Client: How does an antibody grip a site where a few hydrophobic side chains lie among lysines, arginines and acidic residues?

The target is a DUF6950 family protein from Enterobacteriaceae: MMDHNAVVQICQDALDNPFKQGTNDCNVVVLKLVDLLTGSNWYSQCRFKTLKGGLKQLKELGVETTFELIQDRLEAVTHPIDGDIWLDPADAHTMCIVISGRLLGVNTEHTEFKLVPKRKDGTYYRIRK

The starting Fv is: VH: EVQLEESGGGLVTPGGSLRLSCAASGYTEELARDSWVRQTPEKRLEWVAFILGGSSKKSYPDTVKGRFTISRDDAKNTLYLQMSSLQSEDTAMYYCTRVNTDPIDYWGRGTTLTVSS VL: QAVVTQESALTTSPGETVTLTCRSSTGAVTDDHLVNWVQEKPDHLFTGLIGADNEKYAGVPVRFSGSLIGGKAALTITGAQTEDEAIYFCALKQVRNEVFGGGTKLTVL

Predicted complex (target, then binder):
């Protein structure tokens, strides 16, 4: 059974705090979700602090994006549910968690997370152990 | 702290096969870039493979692609390099390395492969 | 494929500052490159010195520092010591590729 309350709490924590690249951004929130659902500790190992430092750490590990880092644990799905991840077809660094039938997205000023309508473009993925 | 120890080197005739092992002692880190690097008799360093722990991502230069396979056994905390179709140009000291997320760059002491008739 | 070039040999004296350089055939080395510096001492003892963002690895003496100078990666030893006599390699890493320079033999007399 997926712990839906814990998924909601991850998303609520992101909504309750200012958006900050490196500390409260879509990559950080997705890593927290992967750790919750798979039992990994990748968020704590990576210790992302800044956008630039995070990107260099990913490249040093041998991937360009957080999506590539977690890709082996993802399965493409056609009918997304809460806890799934949407990958932006226009920006490989942008992922949004599906929650409450919407996406955990970012406002245009990049100052806060907000819930936005699900997209018909792009691909949805389910996290698998 | 991690220590790396290579083994499995030796003398092989051209066309032969050999598997190198790299035992990692200490804490097992899932997210790390594990690599094999070789030093030729001319003292040049050449990267020959890497694997990203925690994923299936692997990469090889064209000089060894199709002949060498890197793999990792997390239960044994061991990195492998399976080599086939060995040629005299593969003669080298082979090192395993690990770069973790701290970061720290660990190197083993190396194991020698000689490919000679 | 990039060729990475280093001085073949440099000589310094204890207490002096020496700078080793690392150049790419494909253009300037920038902060978008992942530059690593590695020291080789006798009996095949390799020690990583400098990693991403010119960050010094743990346990590396303070006299070692990495930088970018004039489109080259640089390793500076401020106050060289006799135990710093070694071969120093730079490597330019990319996501799925890594190219080593030919190494610089540093002699400390």
């Amino acid at each position: 059974m997926m712990d839906h309350n814990a998924v909601v709490q991850i998303c609520q924590d992101a909504l309750d705090n200012p958006f900050k690249q490196g500390t409260n951004d879509c990559n950080v929130v997705v890593l927290k979700l992967v750790d919750l659902l798979t039992g990994s500790n990748w968020y704590s190992q990576c210790r992302f602090k800044t956008l630039k430092g995070g990107l260099k750490q990913l490249k040093e590990l041998g991937v360009e994006t957080t999506f590539e880092l977690i890709q082996d644990r993802l399965e493409a799905v056609t009918h997304p549910i809460d806890g799934d991840i949407w990958l932006d077809p226009a920006d490989a660094h942008t992922m949004c968690i599906v929650i409450s039938g919407r996406l955990l997205g970012v406002n245009t000023e990049h100052t806060e997370f907000k819930l936005v309508p699900k997209r018909k473009d792009g691909t949805y993925y389910r996290i698998r152990k | 702290e991690v220590q790396l120890e290579e083994s499995g080197g030796g003398l092989v005739t051209p066309g032969g096969s050999l598997r190198l092992s790299c035992a990692a002692s200490g804490y097992t880190e899932e997210l790390a870039r594990d690599s094999w690097v070789r030093q030729t008799p001319e003292k040049r360093l050449e990267w020959v493979a890497f694997i990203l722990g925690g994923s299936s991502k692997k990469s090889y230069p064209d000089t060894v692609k199709g002949r060498f396979t890197i793999s990792r056994d997390d239960a044994k905390n061991t990195l492998y390099l399976q080599m086939s179709s060995l040629q005299s140009e593969d003669t080298a000291m082979y090192y395993c390395t690990r770069v973790n997320t701290d970061p720290i760059d660990y190197w083993g002491r190396g194991t020698t492969l000689t490919v000679s008739s | 494929q990039a060729v990475v070039t280093q001085e073949s040999a440099l000589t310094t004296s204890p207490g002096e500052t020496v700078t080793l350089t690392c150049r790419s055939s494909t253009g300037a080395v920038t902060d978008d490159h992942l530059v690593n510096w590695v020291q080789e001492k006798p009996d095949h003892l390799f020690t990583g010195l400098i990693g991403a963002d010119n960050e010094k690895y743990a346990g590396v003496p303070v006299r070692f520092s990495g930088s970018l100078i004039g489109g080259k990666a640089a390793l500076t030893i401020t106050g060289a010591q006799t135990e710093d006599e070694a071969i120093y390699f730079c490597a330019l890493k990319q996501v799925r590729n890594e190219v080593f320079g030919g190494g610089t033999k540093l002699t400390v007399l």

Consultant: It must cover the nonpolar patches without leaving charges buried and unpaired. All structures and outcomes here are computed, and none is measured. Antibody residues carry VH or VL and are numbered sequentially along each chain; all others are the target's.

Client: The first round puts leucine in place of VH Ala32 in CDR-H1 and tryptophan in place of VL Gln94 in CDR-L3. What happens?

Consultant: The old residues only graze Leu61 and Lys59, respectively. Predicted affinity is lower than for the starting design, which stays. Neither larger side chain finds a steady partner, so the contacts do not explain the loss.

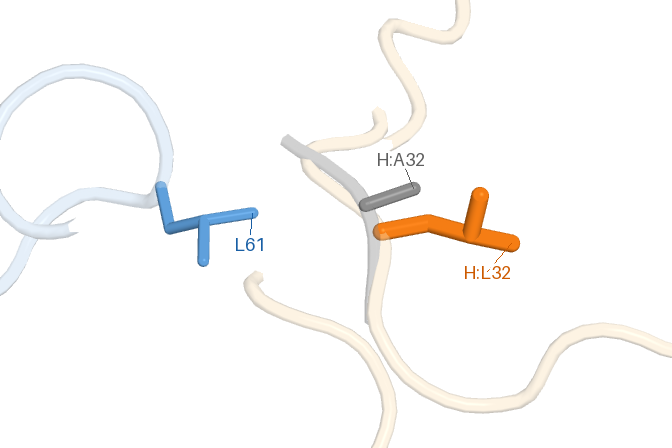
Leucine in place of VH Ala32 near Leu61, with the old side chain gray, the new one orange and the target blue. Each close-up shows one of several predicted models, with close polar atoms joined by dashes; the text follows the consensus of the predictions, so the two can differ.

Client: What about aspartate in place of VH Glu30 and phenylalanine in place of VH Leu31, both in CDR-H1?

Consultant: The glutamate brushes Gln45, while the leucine rests on Trp42 and hydrogen-bonds through its backbone to Gln45. Predicted binding is sharply reduced, and the pair is dropped. No reliable pose emerges. The ring may fit poorly beside Trp42, but either edit could be responsible.

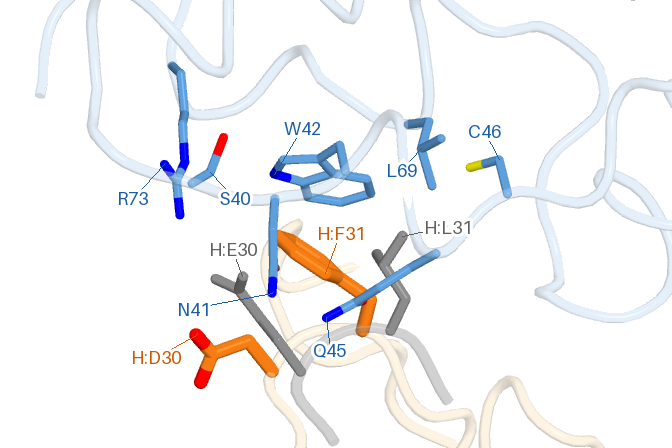
Aspartate in place of VH Glu30 and phenylalanine in place of VH Leu31, near Trp42 and Gln45.

Client: And proline in place of VH Arg33 in CDR-H1, with serine in place of VH Gly54 in CDR-H2?

Consultant: The arginine hydrogen-bonds to the Glu60 backbone and lies against Leu61; the glycine skims Trp42. This variant is expected to be a much weaker binder and is discarded. It cannot be placed confidently. Proline cannot donate that hydrogen bond, and both edits restrict the backbone, which may distort the loops.

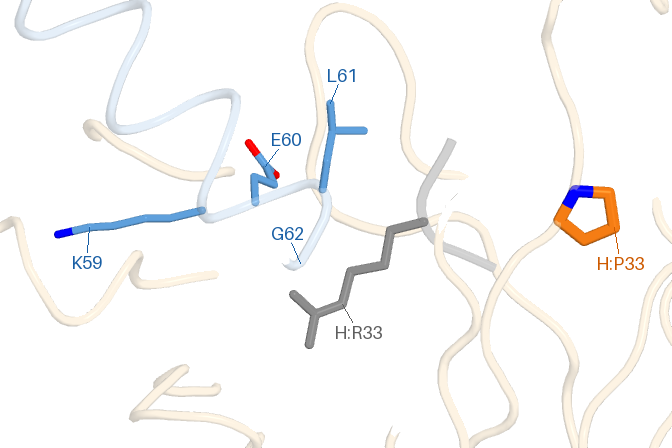
Proline in place of VH Arg33, overlaid on the earlier pose near Glu60 and Leu61.

Client: What does threonine in place of VH Ser55 do in CDR-H2?

Consultant: The serine lightly touches Leu69 and Asp72. Predicted affinity is higher, making this the best design so far. Threonine keeps those touches and just reaches Trp42, so its extra methyl may cover a little more nonpolar surface.

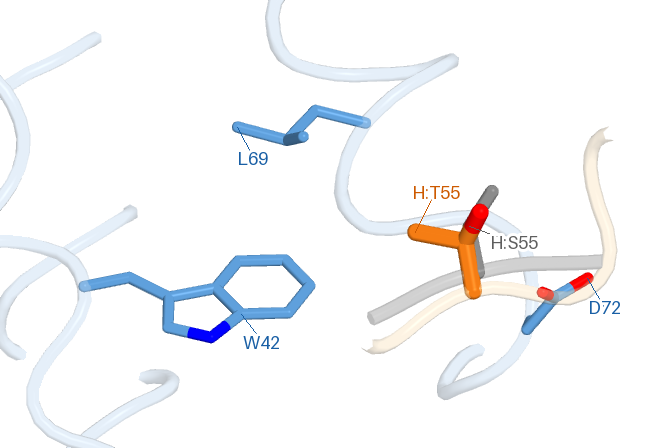
Threonine in place of VH Ser55, near Trp42, Leu69 and Asp72.

Client: How about methionine in place of VH Phe50 in CDR-H2 and tyrosine in place of VL Asp53 in CDR-L2?

Consultant: The phenylalanine sits on Gly62, and the aspartate forms a salt bridge with Lys56. The pair outperforms in silico, and both edits carry forward. Methionine only grazes Leu61 and Gly62, while tyrosine lies against Lys52 and Lys56. Salt bridges appear from VL Asp32 to Lys59 and from VL Glu55 to Lys56, although VH Val99 leaves Glu60. Plausibly the ring covers the lysines' hydrocarbon stems while nearby acids balance the charge.

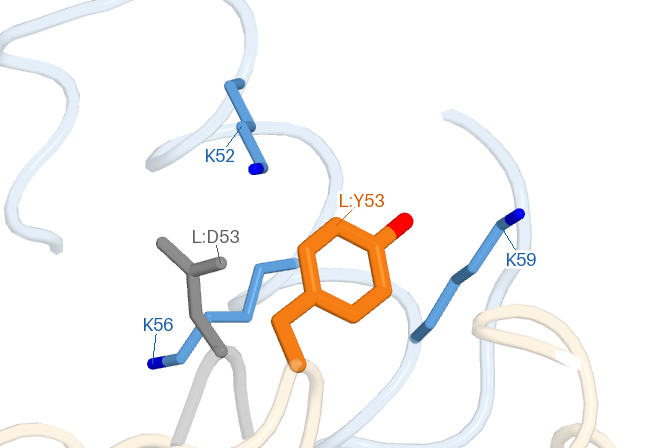
Tyrosine in place of VL Asp53, near Lys52, Lys56 and Lys59.

Client: What follows from methionine in place of both VH Arg33 and, in CDR-H3, VH Thr101?

Consultant: Both touch Leu61. The arginine hydrogen-bonds to the Lys59 and Glu60 backbones, and the threonine to that of Gln45. The edits are predicted to impair binding and are not kept. Both methionines still contact Leu61, but those hydrogen bonds vanish, suggesting that packing cannot replace them.

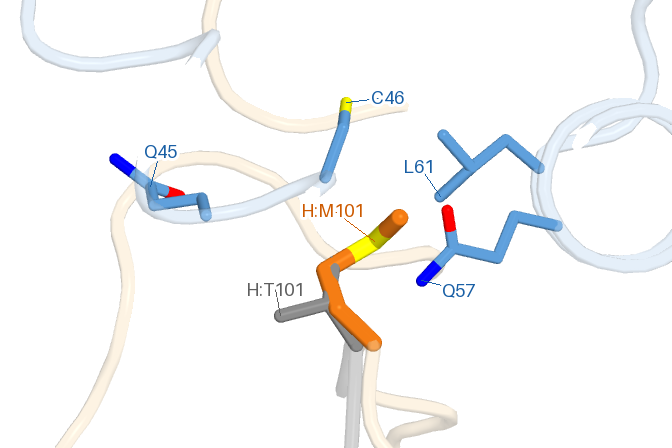
Methionine in place of VH Thr101, near Gln45, Cys46, Gln57 and Leu61.

Client: And threonine in place of both VL Tyr53 and, in CDR-L3, VL Val95?

Consultant: The tyrosine covers Lys52 and Lys56, and the valine Gly62 and Val63. Predicted binding is essentially unchanged, so neither edit is adopted. VL Thr53 has no steady contact, while VL Thr95 preserves the packing and hydrogen-bonds to Glu64. Loss and gain may cancel.

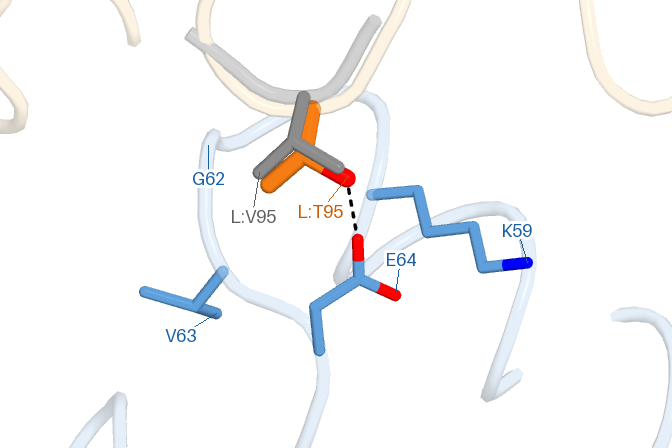
Threonine in place of VL Val95, near Gly62, Val63 and Glu64.

Client: What about tryptophan in place of VH Glu30, with arginine in place of VL Ala52 in CDR-L2?

Consultant: The glutamate now hydrogen-bonds to Trp42 and pairs with Arg73; the alanine nestles against Lys56 and Glu60. This variant underperforms in silico and is set aside. Tryptophan keeps only the packing against Trp42. Arginine gains a salt bridge to Glu60, but Lys56 loses its packing with VL Tyr53 and its bridge to VL Glu55, perhaps through crowding.

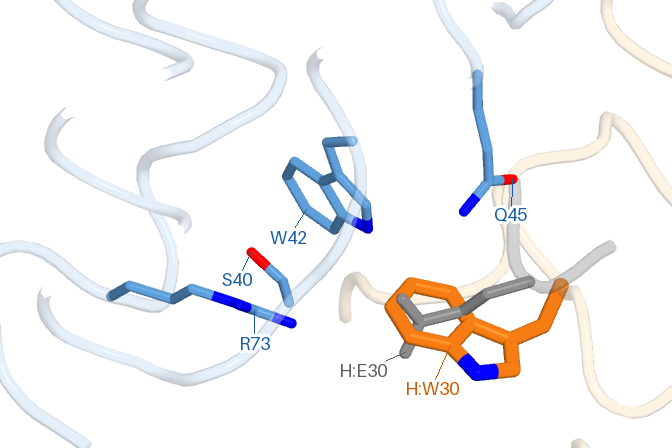
Tryptophan in place of VH Glu30, near Trp42 and Arg73.

Client: How does arginine in place of VH Ser56 fare in CDR-H2?

Consultant: The serine hydrogen-bonds to Asp72 through both backbone and side chain. Predicted affinity is far lower, so serine stays. There is no trustworthy pose to inspect, but arginine is probably too long to reproduce that close arrangement, despite its complementary charge.

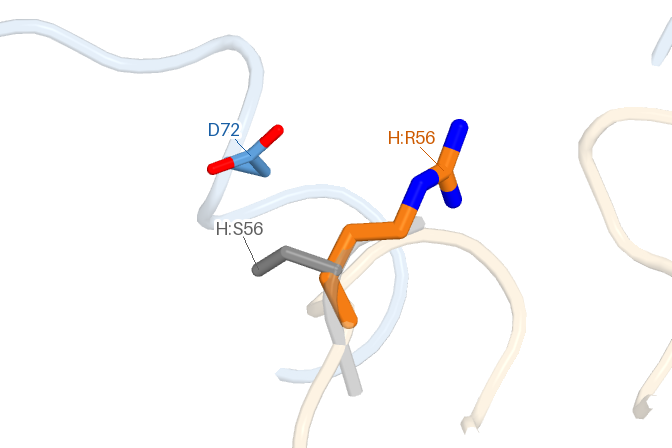
Arginine in place of VH Ser56, near Asp72.

Client: And methionine in place of VH Leu52 in CDR-H2, with isoleucine in place of VL Val95?

Consultant: The leucine meets Leu61, and the valine Gly62 and Val63. The pair is predicted to impair binding severely and is dropped. Both new side chains touch more of the target, yet VH Arg33 loses its bond to the Glu60 backbone. Their extra reach may shift a closely fitted region.

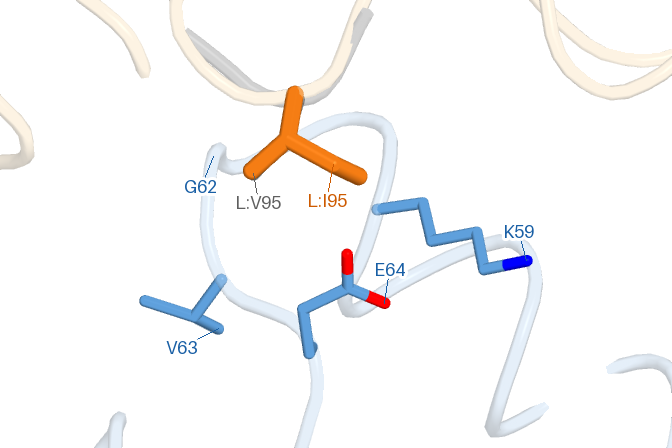
Isoleucine in place of VL Val95, near Lys59, Gly62, Val63 and Glu64.

Client: What of tyrosine in place of VH Pro103 in CDR-H3 and tryptophan in place of VL Arg96 in CDR-L3?

Consultant: The proline skims Arg47, Lys56 and Glu60; the arginine bonds to the Gly62 backbone and pairs with Glu68. Predicted binding is greatly reduced, and neither edit stays. Tyrosine leans on Glu60 and tryptophan retains the Gly62 bond, but the Glu68 salt bridge goes, as does the bond from VH Arg33 to Glu60. Those polar losses may outweigh the added packing.

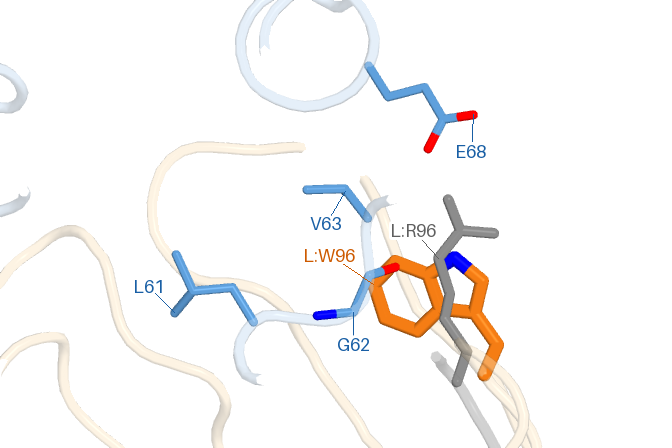
Tryptophan in place of VL Arg96, near Gly62 and Glu68.

Client: How about isoleucine in place of VH Lys57 in CDR-H2 and phenylalanine in place of VH Val99 in CDR-H3?

Consultant: The lysine lies along Val63 and Glu68 and hydrogen-bonds to Gln71; the valine has no steady partner. This variant is expected to be a stronger binder and becomes the best design so far. Isoleucine makes only faint contact, but phenylalanine reaches Glu60, and VH Leu31 settles against Leu61 and Leu69. Better packing may explain the gain, though neither edit can be credited alone.

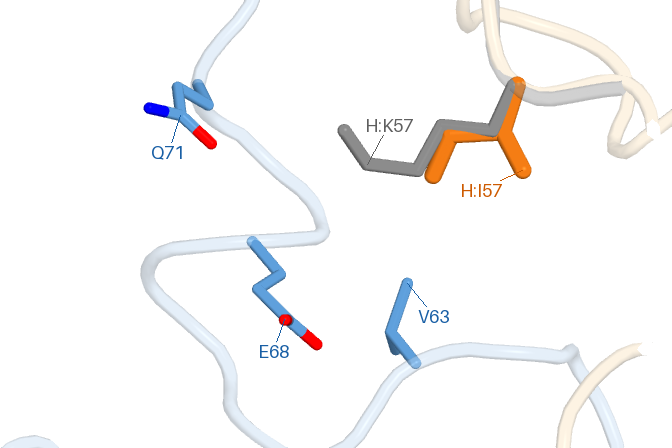
Isoleucine in place of VH Lys57, near Val63, Glu68 and Gln71.

Client: And tyrosine in place of VL Gln94?

Consultant: The glutamine now has no lasting target contact. Predicted affinity is about the same, and the edit is not kept. Tyrosine finds no partner either, suggesting that this position contributes little directly.

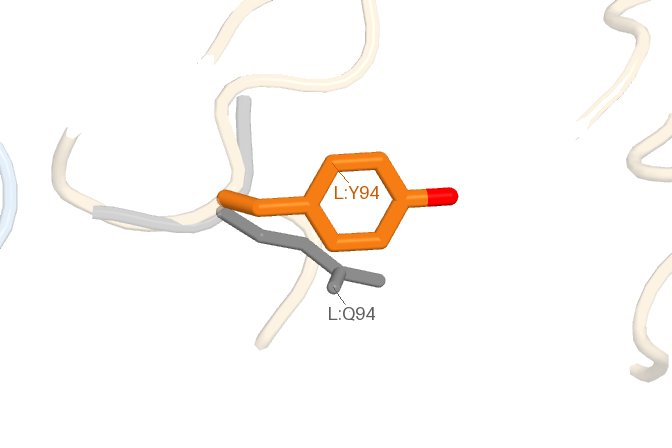
Tyrosine in place of VL Gln94, with no target residue close enough to draw.

Client: What happens with alanine in place of VH Leu31 and proline in place of VL Ala52?

Consultant: The leucine spans Trp42, Leu61 and Leu69, while VL Ala52 touches Lys56 and Glu60. The pair underperforms badly in silico and is discarded. VH Ala31 reaches neither target leucine, and proline loses Lys56. Uncovering the hydrophobic patch is a likely cost, though proline may also disturb its loop.

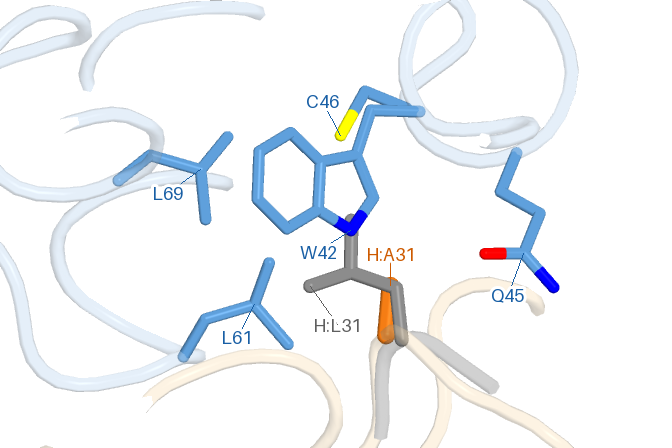
Alanine in place of VH Leu31, near Trp42, Leu61 and Leu69.

Client: And lysine in place of VH Glu30, with histidine in place of VL Tyr53?

Consultant: The glutamate engages Trp42 and Arg73, and the tyrosine Lys52 and Lys56. Predicted binding is roughly unchanged, so the best design so far stands. Lysine merely brushes Gln45, and histidine Lys56. The contacts do not clearly explain this tolerance, though new packing by VL Leu34 and VL Val95 might compensate.

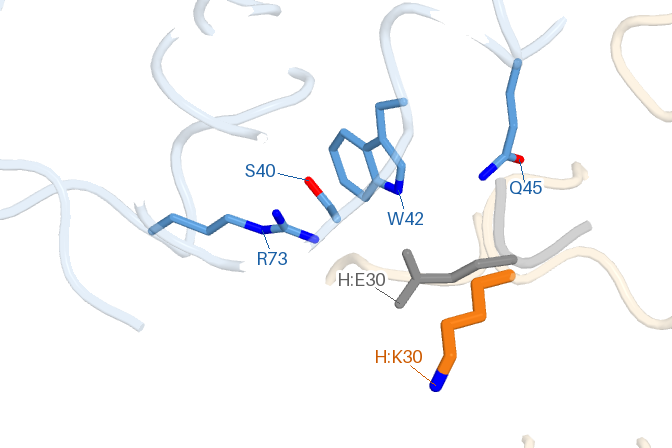
Lysine in place of VH Glu30, near Trp42, Gln45 and Arg73.

Client: What about glutamate in place of VH Gly54 and arginine in place of VH Ile57?

Consultant: The glycine grazes Trp42 and Arg73, and the isoleucine Val63 and Glu68. Predicted affinity is lower, and both edits are dropped. Arginine hydrogen-bonds to Gln71 and the Glu68 backbone, but the new glutamate finds no partner. VH Glu29 leaves Gln45 and VH Glu30 loses its polar bonds, hinting that neighboring CDR-H1 is displaced.

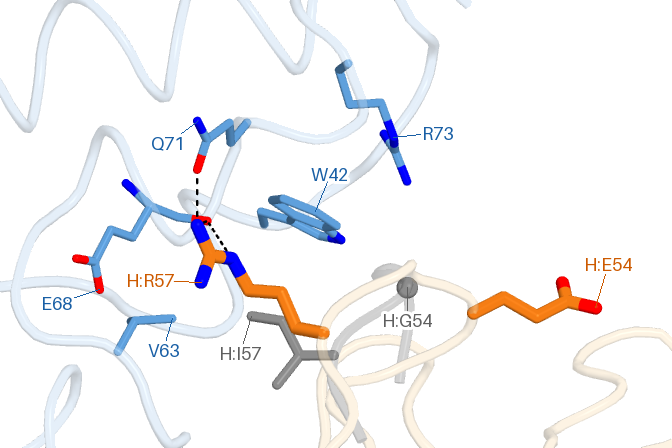
Glutamate in place of VH Gly54 and arginine in place of VH Ile57, near Trp42, Glu68, Gln71 and Arg73.

Client: And phenylalanine in place of VH Leu52, with aspartate in place of VL Glu55 in CDR-L2?

Consultant: The leucine rests on Leu61; the glutamate lies against Lys56 and pairs with its charge. This variant is expected to be a weaker binder and is not adopted. Aspartate keeps the bridge without the packing, and phenylalanine adds Val63 and Leu69. The same CDR-H1 contacts disappear as in the previous round, so the ring may push that loop aside.

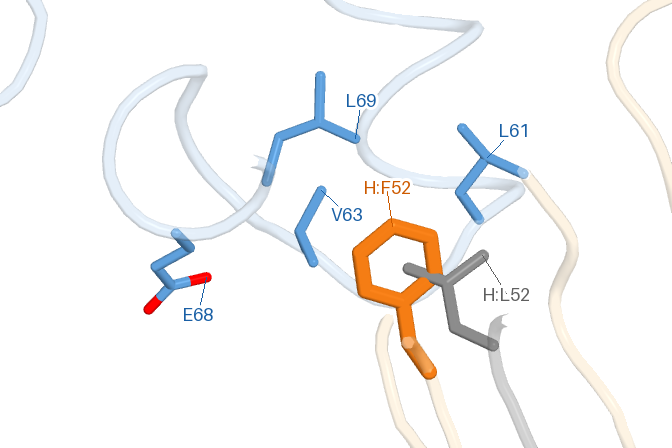
Phenylalanine in place of VH Leu52, near Leu61, Val63 and Leu69.

Client: Which design is best overall?

Consultant: The one from round twelve, carrying VH Met50, VH Thr55, VH Ile57, VH Phe99 and VL Tyr53. Its predicted affinity is far higher than at the start, and its interface is confidently modelled.

Its sequence is: VH: EVQLEESGGGLVTPGGSLRLSCAASGYTEELARDSWVRQTPEKRLEWVAMILGGTSIKSYPDTVKGRFTISRDDAKNTLYLQMSSLQSEDTAMYYCTRFNTDPIDYWGRGTTLTVSS VL: QAVVTQESALTTSPGETVTLTCRSSTGAVTDDHLVNWVQEKPDHLFTGLIGAYNEKYAGVPVRFSGSLIGGKAALTITGAQTEDEAIYFCALKQVRNEVFGGGTKLTVL

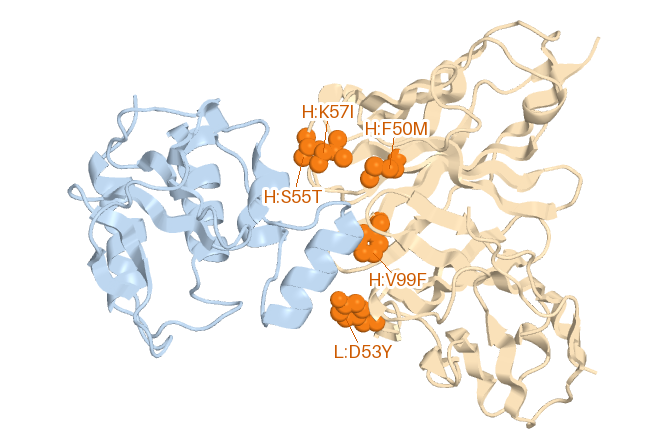
The final complex, with the target pale blue, the binder pale orange and the changed side chains as orange spheres.

Client: So what does this target want from a binder?

Consultant: The predictions favor medium-sized aliphatic side chains on the nonpolar patches: VH Leu31 across Trp42, Leu61 and Leu69, VH Leu52 on Leu61, and valine or similarly shaped threonine at VL position 95. They favor hydrogen-bond donors that fit closely, with VH Arg33 and VH Thr101 reaching the target backbone and small VH Ser56 holding Asp72. Acidic VH Asp102, VL Asp32 and VL Glu55 meet Arg47, Lys59 and Lys56, respectively.

Threonine at VH position 55 is the only isolated gain. The rings of VH Phe99 and VL Tyr53, lying against charged side chains, each arrive in a favored pair, although the tyrosine appears replaceable.

The predictions argue against arginine at VH position 56 and, less certainly because the edits come in pairs, against resizing VH Leu31, replacing VH Leu52, enlarging VL Ala52, or giving up VH Arg33, VH Thr101 or VL Arg96. Extra contacts at one position often fail to pay when they unsettle its neighbors.